# Fitting a nanobody to an ASCH domain protein

An aspartate on a helix of the target, an ASCH domain protein, draws both oily and charged nanobody side chains around it.

Target sequence: MQRIEFVQPGELRDRIIASVLSGKKTATSRLAAIFDLEQKEISKPGDRYEVVDSNGSVAGIIEIDEVRIMPLADVGEDVSSAEGGFFEGIEDWRRVHVQGWQSYAAAIQGATSDPNWSITDDTPVVVRFFHLVE

Starting nanobody: QVQLVESGGGLVQAGGSLRLSCAASGFTQNPVIMYWYRQAPGKEREWVAAISRDGSVTEYADSVKGRFTISRDNAKNTVYLQMNSLKPEDTAVYYCYVFRRGEYWGQGTQVTVSA

Structure prediction before any mutation:
Amino acid sequence: MQRIEFVQPGELRDRIIASVLSGKKTATSRLAAIFDLEQKEISKPGDRYEVVDSNGSVAGIIEIDEVRIMPLADVGEDVSSAEGGFFEGIEDWRRVHVQGWQSYAAAIQGATSDPNWSITDDTPVVVRFFHLVE
Amino acid sequence: QVQLVESGGGLVQAGGSLRLSCAASGFTQNPVIMYWYRQAPGKEREWVAAISRDGSVTEYADSVKGRFTISRDNAKNTVYLQMNSLKPEDTAVYYCYVFRRGEYWGQGTQVTVSA
């Protein structure tokens, strides 16, 4: 069974996991390029993931219900509302995610040999909707 | 050397159909996601459709949902766009796109839909 880690270990991860376990967080978003960088297949409906806590232990299991691939600009309020109560609407969601993804921008620039690569409104994002199984 | 070559464009009457192909070569593995974009005269390029490597995830722009179908044949390393019920507003140059250790665009294929 595959594993999913939300952000770095610490207080933010713990809050995200609590939101998953309570059923508040039912979606997660990732740059599409990261799947390519990691050589991983796009998630599909029925895939299950062990949710990893800050101690490296399994905190729960989620199952993927739906996967969307869309430009960053097309991500809407249905996604921001599903991401655990951390965001004051889609504009807040977009700002926080673009800021948080900057560390991946440097990795992508290095891997592609394109120092001008950046996250834009056209950048593809993979959104995965899920539910807690255990 | 990585190469994306589109084909299948042309002139078609409104309500007609076309099937676009994009042959990809030079990749050591099939791309994780393949995309179609289009650009109409005087407009910005817009995303049209995307498909995952195994074909299990597909997504479409709202303007083409229900009319266009993306598919791929990994044995031929080719992605397709079946375009049905074509409208004059579908007139554009259609581009194949891949992100695989860089951004790769095909040369484009012209689709013209007459009233």
């Amino acid at each position: 069974m595959q594993r999913i880690e939300f952000v770095q270990p610490g207080e933010l991860r713990d809050r995200i996991i609590a939101s998953v376990l309570s059923g508040k967080k039912t979606a997660t978003s990732r740059l599409a390029a990261i799947f390519d960088l990691e050589q991983k297949e796009i998630s599909k409906p029925g895939d299950r993931y062990e949710v990893v806590d800050s101690n490296g232990s399994v905190a729960g299991i989620i199952e993927i219900d739906e996967v969307r691939i869309m430009p960053l600009a097309d991500v809407g309020e249905d996604v921001s509302s599903a991401e655990g109560g951390f965001f004051e609407g889609i504009e807040d969601w977009r700002r926080v995610h673009v800021q948080g993804w900057q560390s991946y921008a440097a990795a992508i620039q290095g891997a592609t040999s394109d120092p001008n690569w950046s996250i834009t409104d056209d950048t593809p994002v993979v959104v995965r909707f899920f539910h807690l199984v255990e | 050397q990585v190469q994306l070559v589109e084909s299948g464009g042309g002139l078609v009457q409104a309500g007609g159909s076309l099937r676009l192909s994009c042959a990809a070569s030079g990749f050591t593995q099939n791309p994780v996601i393949m995309y179609w974009y289009r650009q109409a005269p005087g407009k910005e390029r817009e995303w049209v459709a995307a498909i995952s490597r195994d074909g299990s995830v597909t997504e479409y722009a709202d303007s083409v949902k229900g009319r266009f179908t993306i598919s791929r044949d990994n044995a031929k390393n080719t992605v397709y766009l079946q375009m049905n019920s074509l409208k004059p507003e579908d007139t554009a140059v259609y581009y194949c796109y891949v992100f695989r250790r860089g951004e790769y665009w095909g040369q484009g294929t012209q689709v013209t839909v007459s009233a």

Every structure and outcome here is a computed prediction, unconfirmed by experiment. Numbering runs sequentially along each chain, with no antibody scheme. Each variant is built on and compared with the incumbent, the best design so far.

## G102Y

Binder G102, in the CDR3 loop, only grazes target T112. Is the G102Y variant worse at binding than the incumbent?

Result: Yes, it is predicted to be far worse. No reliable pose emerges; perhaps the loop needs glycine's smallness or flexibility.

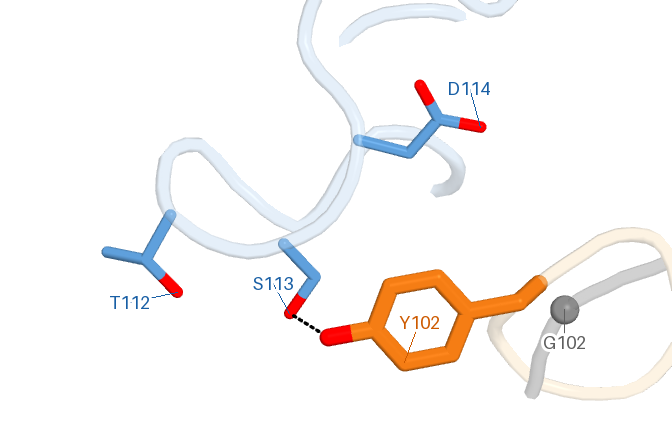
G102Y, with the old side chain gray, the new one orange, and target T112, S113 and D114 blue. These views use one predicted model apiece and draw its polar contacts as dashes; the text goes by what most predictions agree on, which may be fewer bonds.

## S52R+S56K

In CDR2, binder S52 rests against target I42, and binder S56 against target K44. Were the binder to carry S52R+S56K, how would it fare?

Result: Likely far worse, with no dependable placement. Added bulk and positive charge near target K44 are plausible causes.

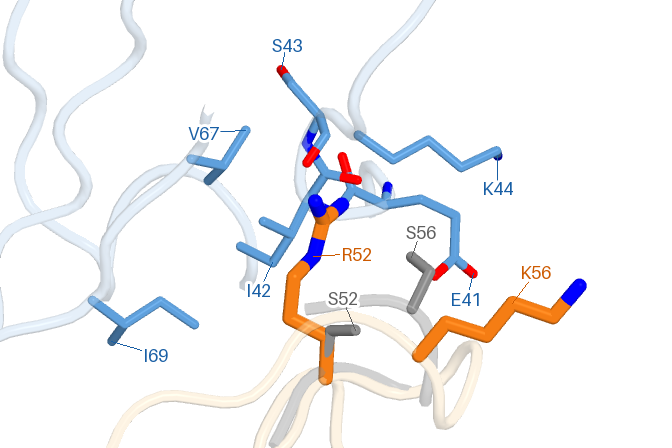
S52R+S56K laid onto the earlier pose, near target E41, I42 and K44.

## V32P+R101G

Binder V32, in CDR1, contacts target D36 and I42, while binder R101 brushes target D36, A111 and T112. If we introduce V32P+R101G, does binding go down?

Result: Yes, predicted binding drops sharply. The pose becomes uncertain, possibly because either swap reshapes its loop.

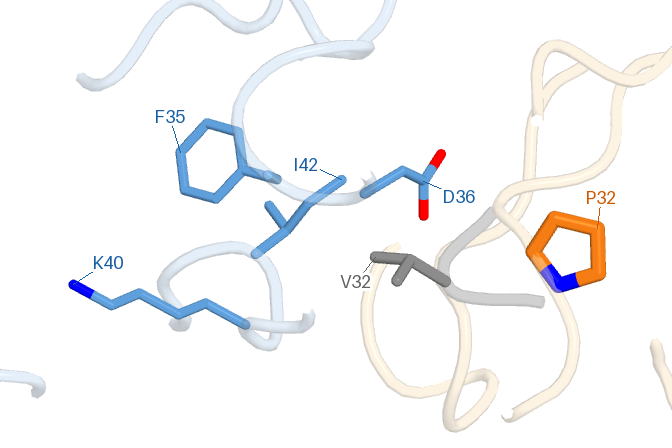
V32P with target F35, D36, K40 and I42.

## P31I+V57I

Binder P31 has no steady partner, while binder V57 lies against target K44, V67 and I69. Claim: P31I+V57I makes a better binder. Agree or disagree?

Result: Agree, it is predicted to bind better and becomes the incumbent. Binder I31 finds no steady partner, I57 keeps target V67 and I69, and neither I57 nor S56 now rests on target K44. Binder N30 and R101 gain backbone hydrogen bonds to target Q39 and D36 respectively, and binder E59 reaches target R68. Isoleucine may fill the hydrophobic patch better, or losing proline may relax CDR1; neither swap is tested alone.

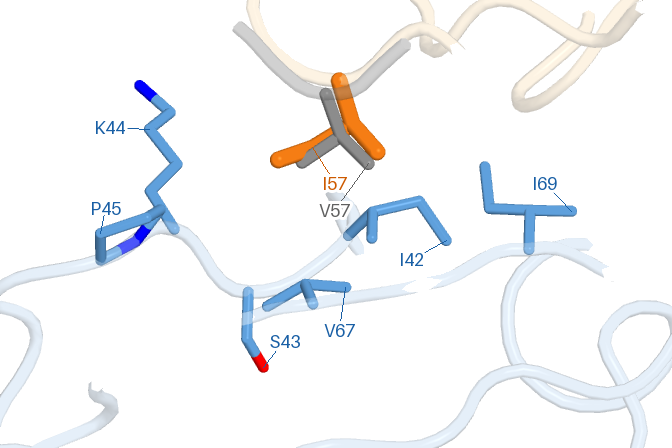
V57I with target I42, K44, V67 and I69.

## E59I

Binder E59, in CDR2, leans on target R68 and I69. Is E59I harmful or helpful to the complex?

Result: Very harmful, by prediction, leaving no trustworthy pose. Glutamate's negative charge may suit the neighboring target R68 in a way isoleucine cannot.

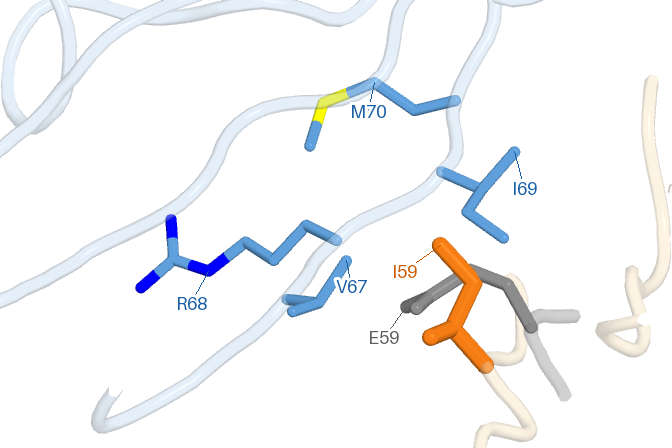
E59I with target V67, R68, I69 and M70.

## R53I

Binder R53, in CDR2, lies against target E41 and forms a salt bridge with it. If R53I were adopted, would it be worth keeping?

Result: No, predicted binding declines steeply. No clear pose remains, plausibly because isoleucine cannot answer the glutamate's charge.

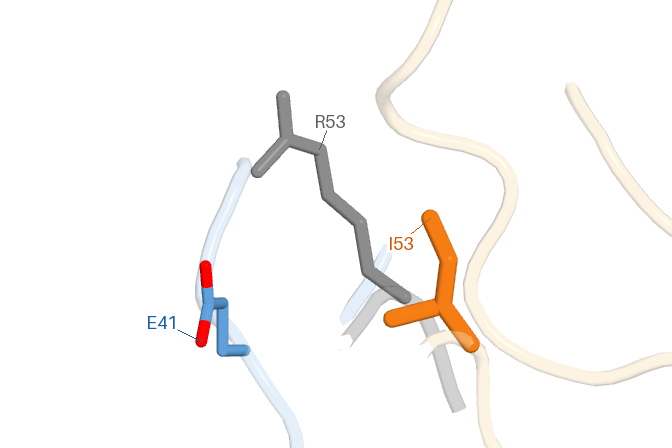
R53I with target E41.

## R53S+E103N

Binder R53 pairs with target E41, while binder E103 touches and hydrogen-bonds to target W117. Is R53S+E103N worse at binding than the incumbent?

Result: Yes, it is computed to be much worse, with no settled placement. Losing the charge pair is a reasonable suspect, though the swaps are not separated.

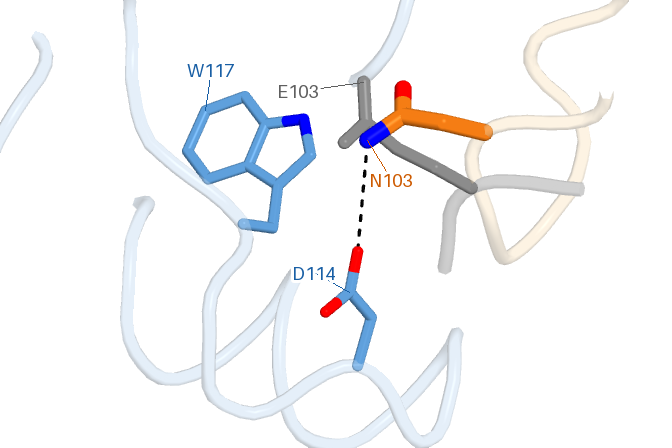
E103N with target D114 and W117.

## Y104I

Binder Y104, at the end of CDR3, makes no lasting target contact. How would a binder carrying Y104I fare?

Result: Likely on par with the incumbent, which stays. Binder I104 also lacks a steady partner. Binder R100 and R101 lose hydrogen bonds to target D36, apparently at little cost.

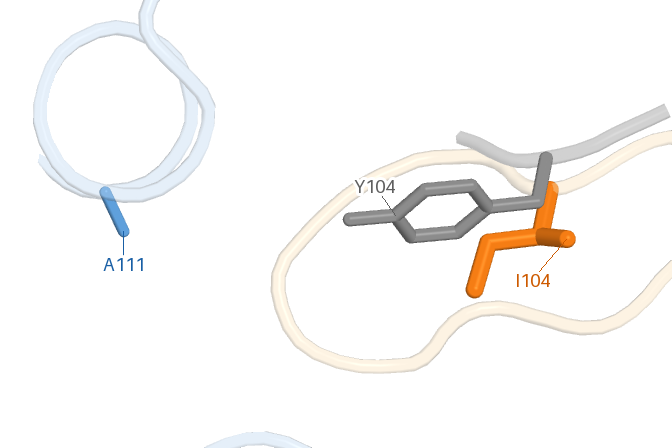
Y104I with target A111.

## R53H

Binder R53 offers its positive charge to target E41. If we introduce R53H, does binding go down?

Result: Yes, modelled binding falls a long way, and the pose is unreliable. Histidine, shorter and mostly uncharged, probably makes a poor partner for the glutamate.

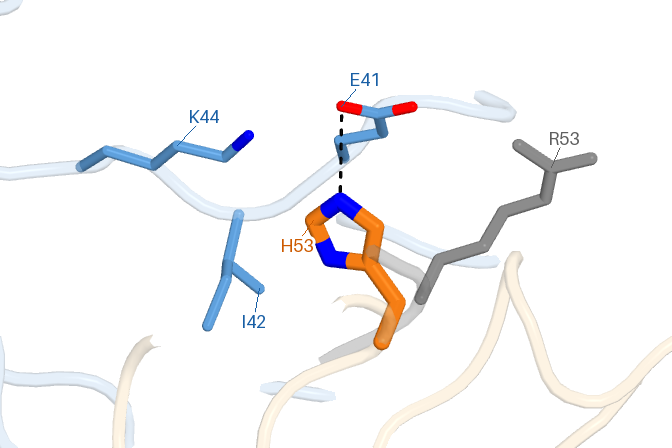
R53H with target E41, I42 and K44.

## S52D

Binder S52 sits against target I42. Claim: S52D binds better than the incumbent. Agree or disagree?

Result: Disagree; it is predicted to bind worse. Binder D52 trades that contact for a salt bridge to target K44. Despite gains elsewhere, binder N30 loses its bond to target Q39, and target D36 loses its packing with binder F99 and salt bridge with binder R100. The new charge pair may pull the binder away from better contacts.

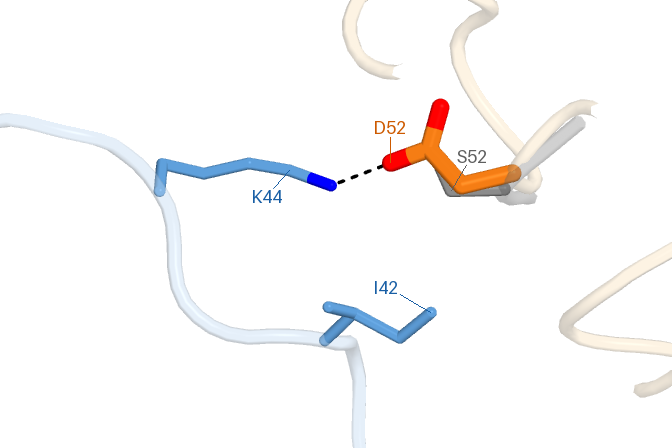
S52D with target I42 and K44.

## I57V+F99R

Binder I57 covers target V67 and I69, while binder F99, in CDR3, nestles among target A33, D36, L37 and I108. Is I57V+F99R harmful or helpful?

Result: Strongly harmful in the prediction, with no credible pose. The starting design accommodates valine at 57, so suspicion falls, without proof, on putting arginine into a mostly hydrophobic pocket.

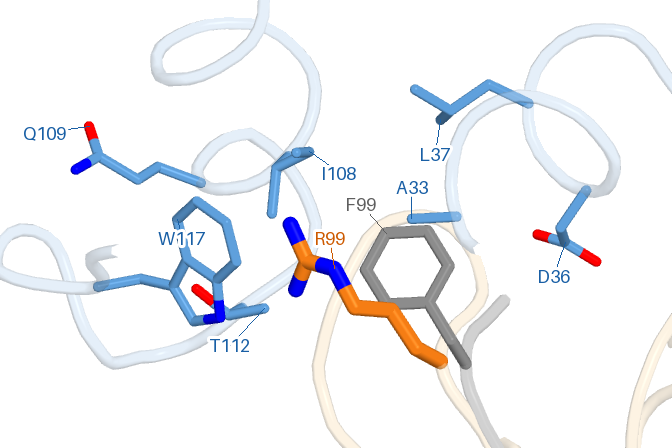
F99R laid onto the earlier pose, among target A33, D36, L37, I108 and W117.

## R53Q+R101L

Binder R53 pairs with target E41, and the backbone of binder R101 hydrogen-bonds to target D36. Would R53Q+R101L be worth keeping?

Result: No, expected binding declines greatly. Binder Q53 instead hydrogen-bonds to target D36 and the backbone of target K40 and I42, while binder L101 merely skims target L37, A111 and T112. CDR1 also loses contacts. The new bonds may not repay the lost charge, though either swap could contribute.

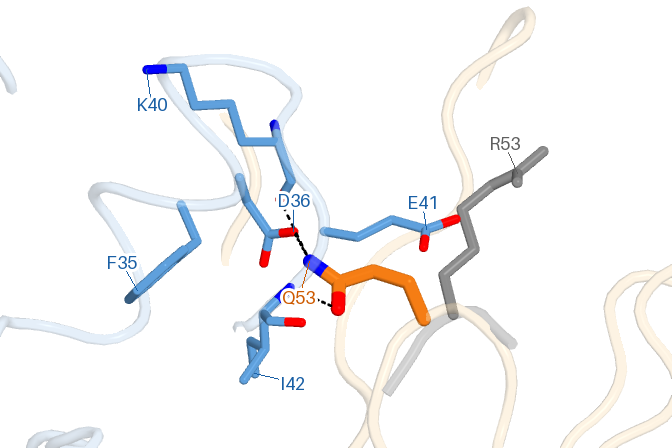
R53Q with target D36, K40, E41 and I42.

## N30P

Binder N30, in CDR1, hydrogen-bonds through its backbone to target Q39. Is N30P worse at binding than the incumbent?

Result: Yes, it is predicted to be worse. Binder P30 hardly reaches target Q39, although binder Q29 picks up a hydrogen bond there. Proline's rigid ring and missing backbone NH may explain the lost bond.

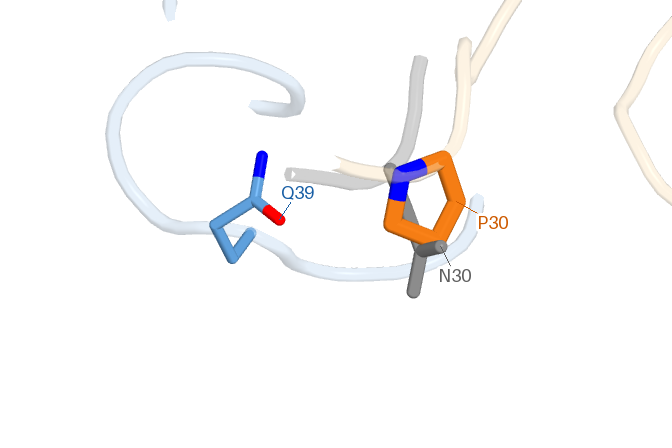
N30P with target Q39.

## Y35L+D54Y

Binder Y35 rests on target P124, and binder D54 forms a salt bridge with target K44. Were the binder to carry Y35L+D54Y, how would it fare?

Result: Likely far worse. Binder L35 meets target P71 instead, and binder Y54 only grazes target E41. The framework gains contacts with target P71 and D122 while CDR2 loses packing on target I42 and I69, suggesting an unfavorable shift that either swap might cause.

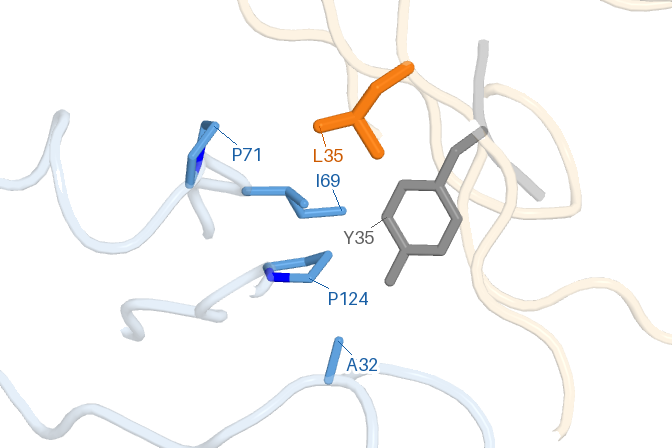
Y35L with target A32, I69, P71 and P124.

## D54V+I57S

Binder D54 pairs with target K44, while binder I57 contacts target V67 and I69. If we introduce D54V+I57S, does binding go down?

Result: Yes, computed binding drops steeply, without a reliable pose. Removing both a charge pair and hydrophobic cover probably costs CDR2 too much.

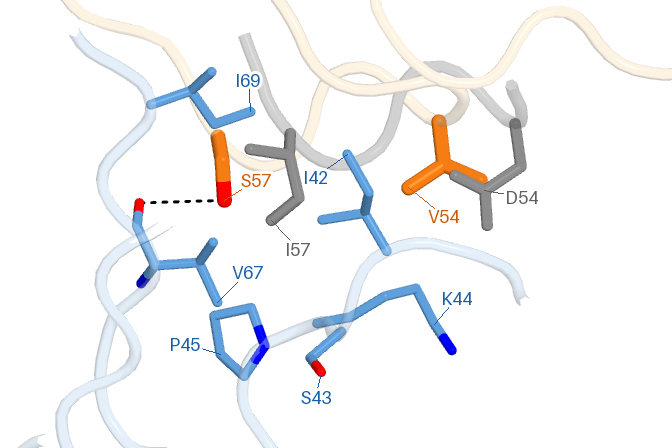
D54V+I57S with target I42, K44, V67 and I69.

## R53K

Binder R53 meets target E41 through packing and a salt bridge. Claim: R53K makes a better binder. Agree or disagree?

Result: Disagree; predicted binding is about equal, and the incumbent stays. Binder K53 still lies against target E41, though without the salt bridge. Since isoleucine and histidine fare so poorly, a long, positive side chain seems to matter more than that exact bond.

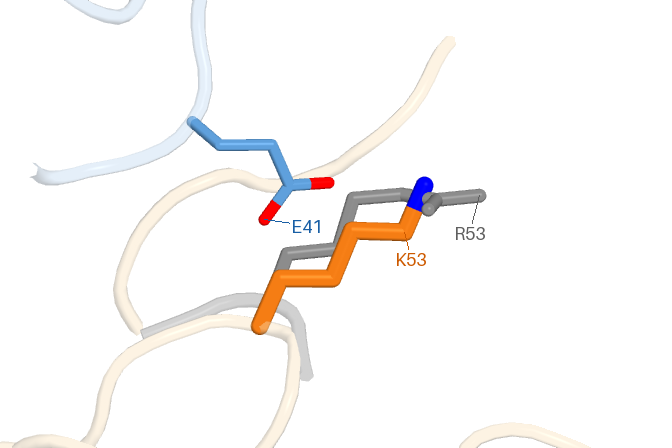
R53K with target E41.

## Q29F+R101L

Binder Q29 lightly touches target Q39, while binder R101 bonds through its backbone to target D36. Is Q29F+R101L harmful or helpful?

Result: Predicted to be very harmful, with no convincing placement. Every variant replacing binder R101 fares badly, hinting that arginine matters, but each carries another swap.

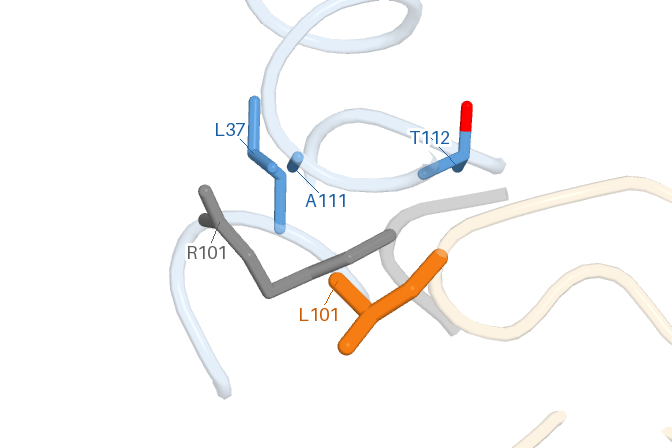
R101L with target L37, A111 and T112.

## E103S

Binder E103, in CDR3, rests against target W117 and hydrogen-bonds to it. If E103S were adopted, would it be worth keeping?

Result: Yes, predicted binding improves, and this becomes the incumbent. Binder S103 makes a backbone hydrogen bond to target D114. Binder F99 now reaches target W117, and binder R101 bonds to the backbone of target A111. The glutamate sits near the like-charged target D114 in the starting design, so a small, neutral serine may ease repulsion and let CDR3 settle.

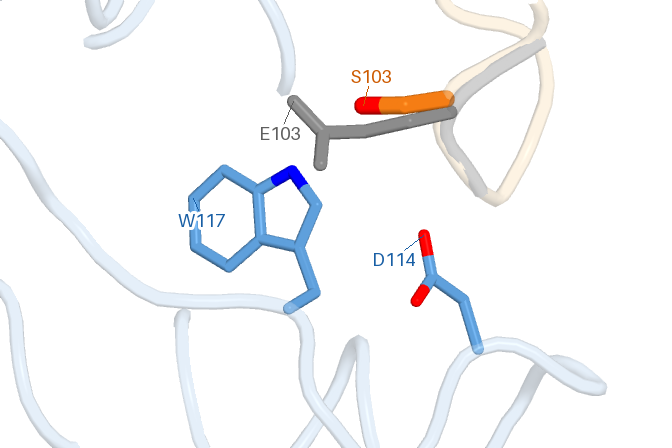
E103S with target D114 and W117.

## What this target wants

The best design carries P31I+V57I+E103S and is predicted to bind far better than the start, with a confidently modelled interface.

Final sequence: QVQLVESGGGLVQAGGSLRLSCAASGFTQNIVIMYWYRQAPGKEREWVAAISRDGSITEYADSVKGRFTISRDNAKNTVYLQMNSLKPEDTAVYYCYVFRRGSYWGQGTQVTVSA

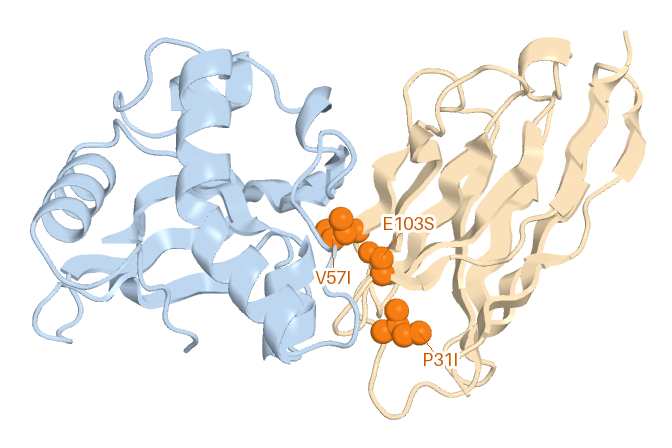
The whole final complex, with the target pale blue, the binder pale orange and the side chains that differ from the start as orange spheres.

In CDR2, the predictions favor complementary charges around hydrophobic packing: arginine or lysine at binder 53 facing target E41, glutamate at 59 beside target R68, and probably aspartate at 54 facing target K44. Small, neutral serine suits binder 52. Binder I57, favored together with I31, covers target V67 and I69.

In CDR3, they favor serine at binder 103 near target D114, while retaining binder F99 in the pocket by target L37, I108 and W117, and binder R100 and R101 around target D36. Binder 104 tolerates isoleucine. In CDR1, they keep binder N30 bonded to target Q39, V32 and I33 against target I42, and Y35 on target P124.

The predictions disfavor a neutral residue at binder 53, aspartate at 52, isoleucine at 59 and proline at 30. Paired swaps also warn, less directly, against proline at 32, arginine at 52 or 99, and replacing R101. Avoid tyrosine at 102 as well, even though the glycine there scarcely meets the target.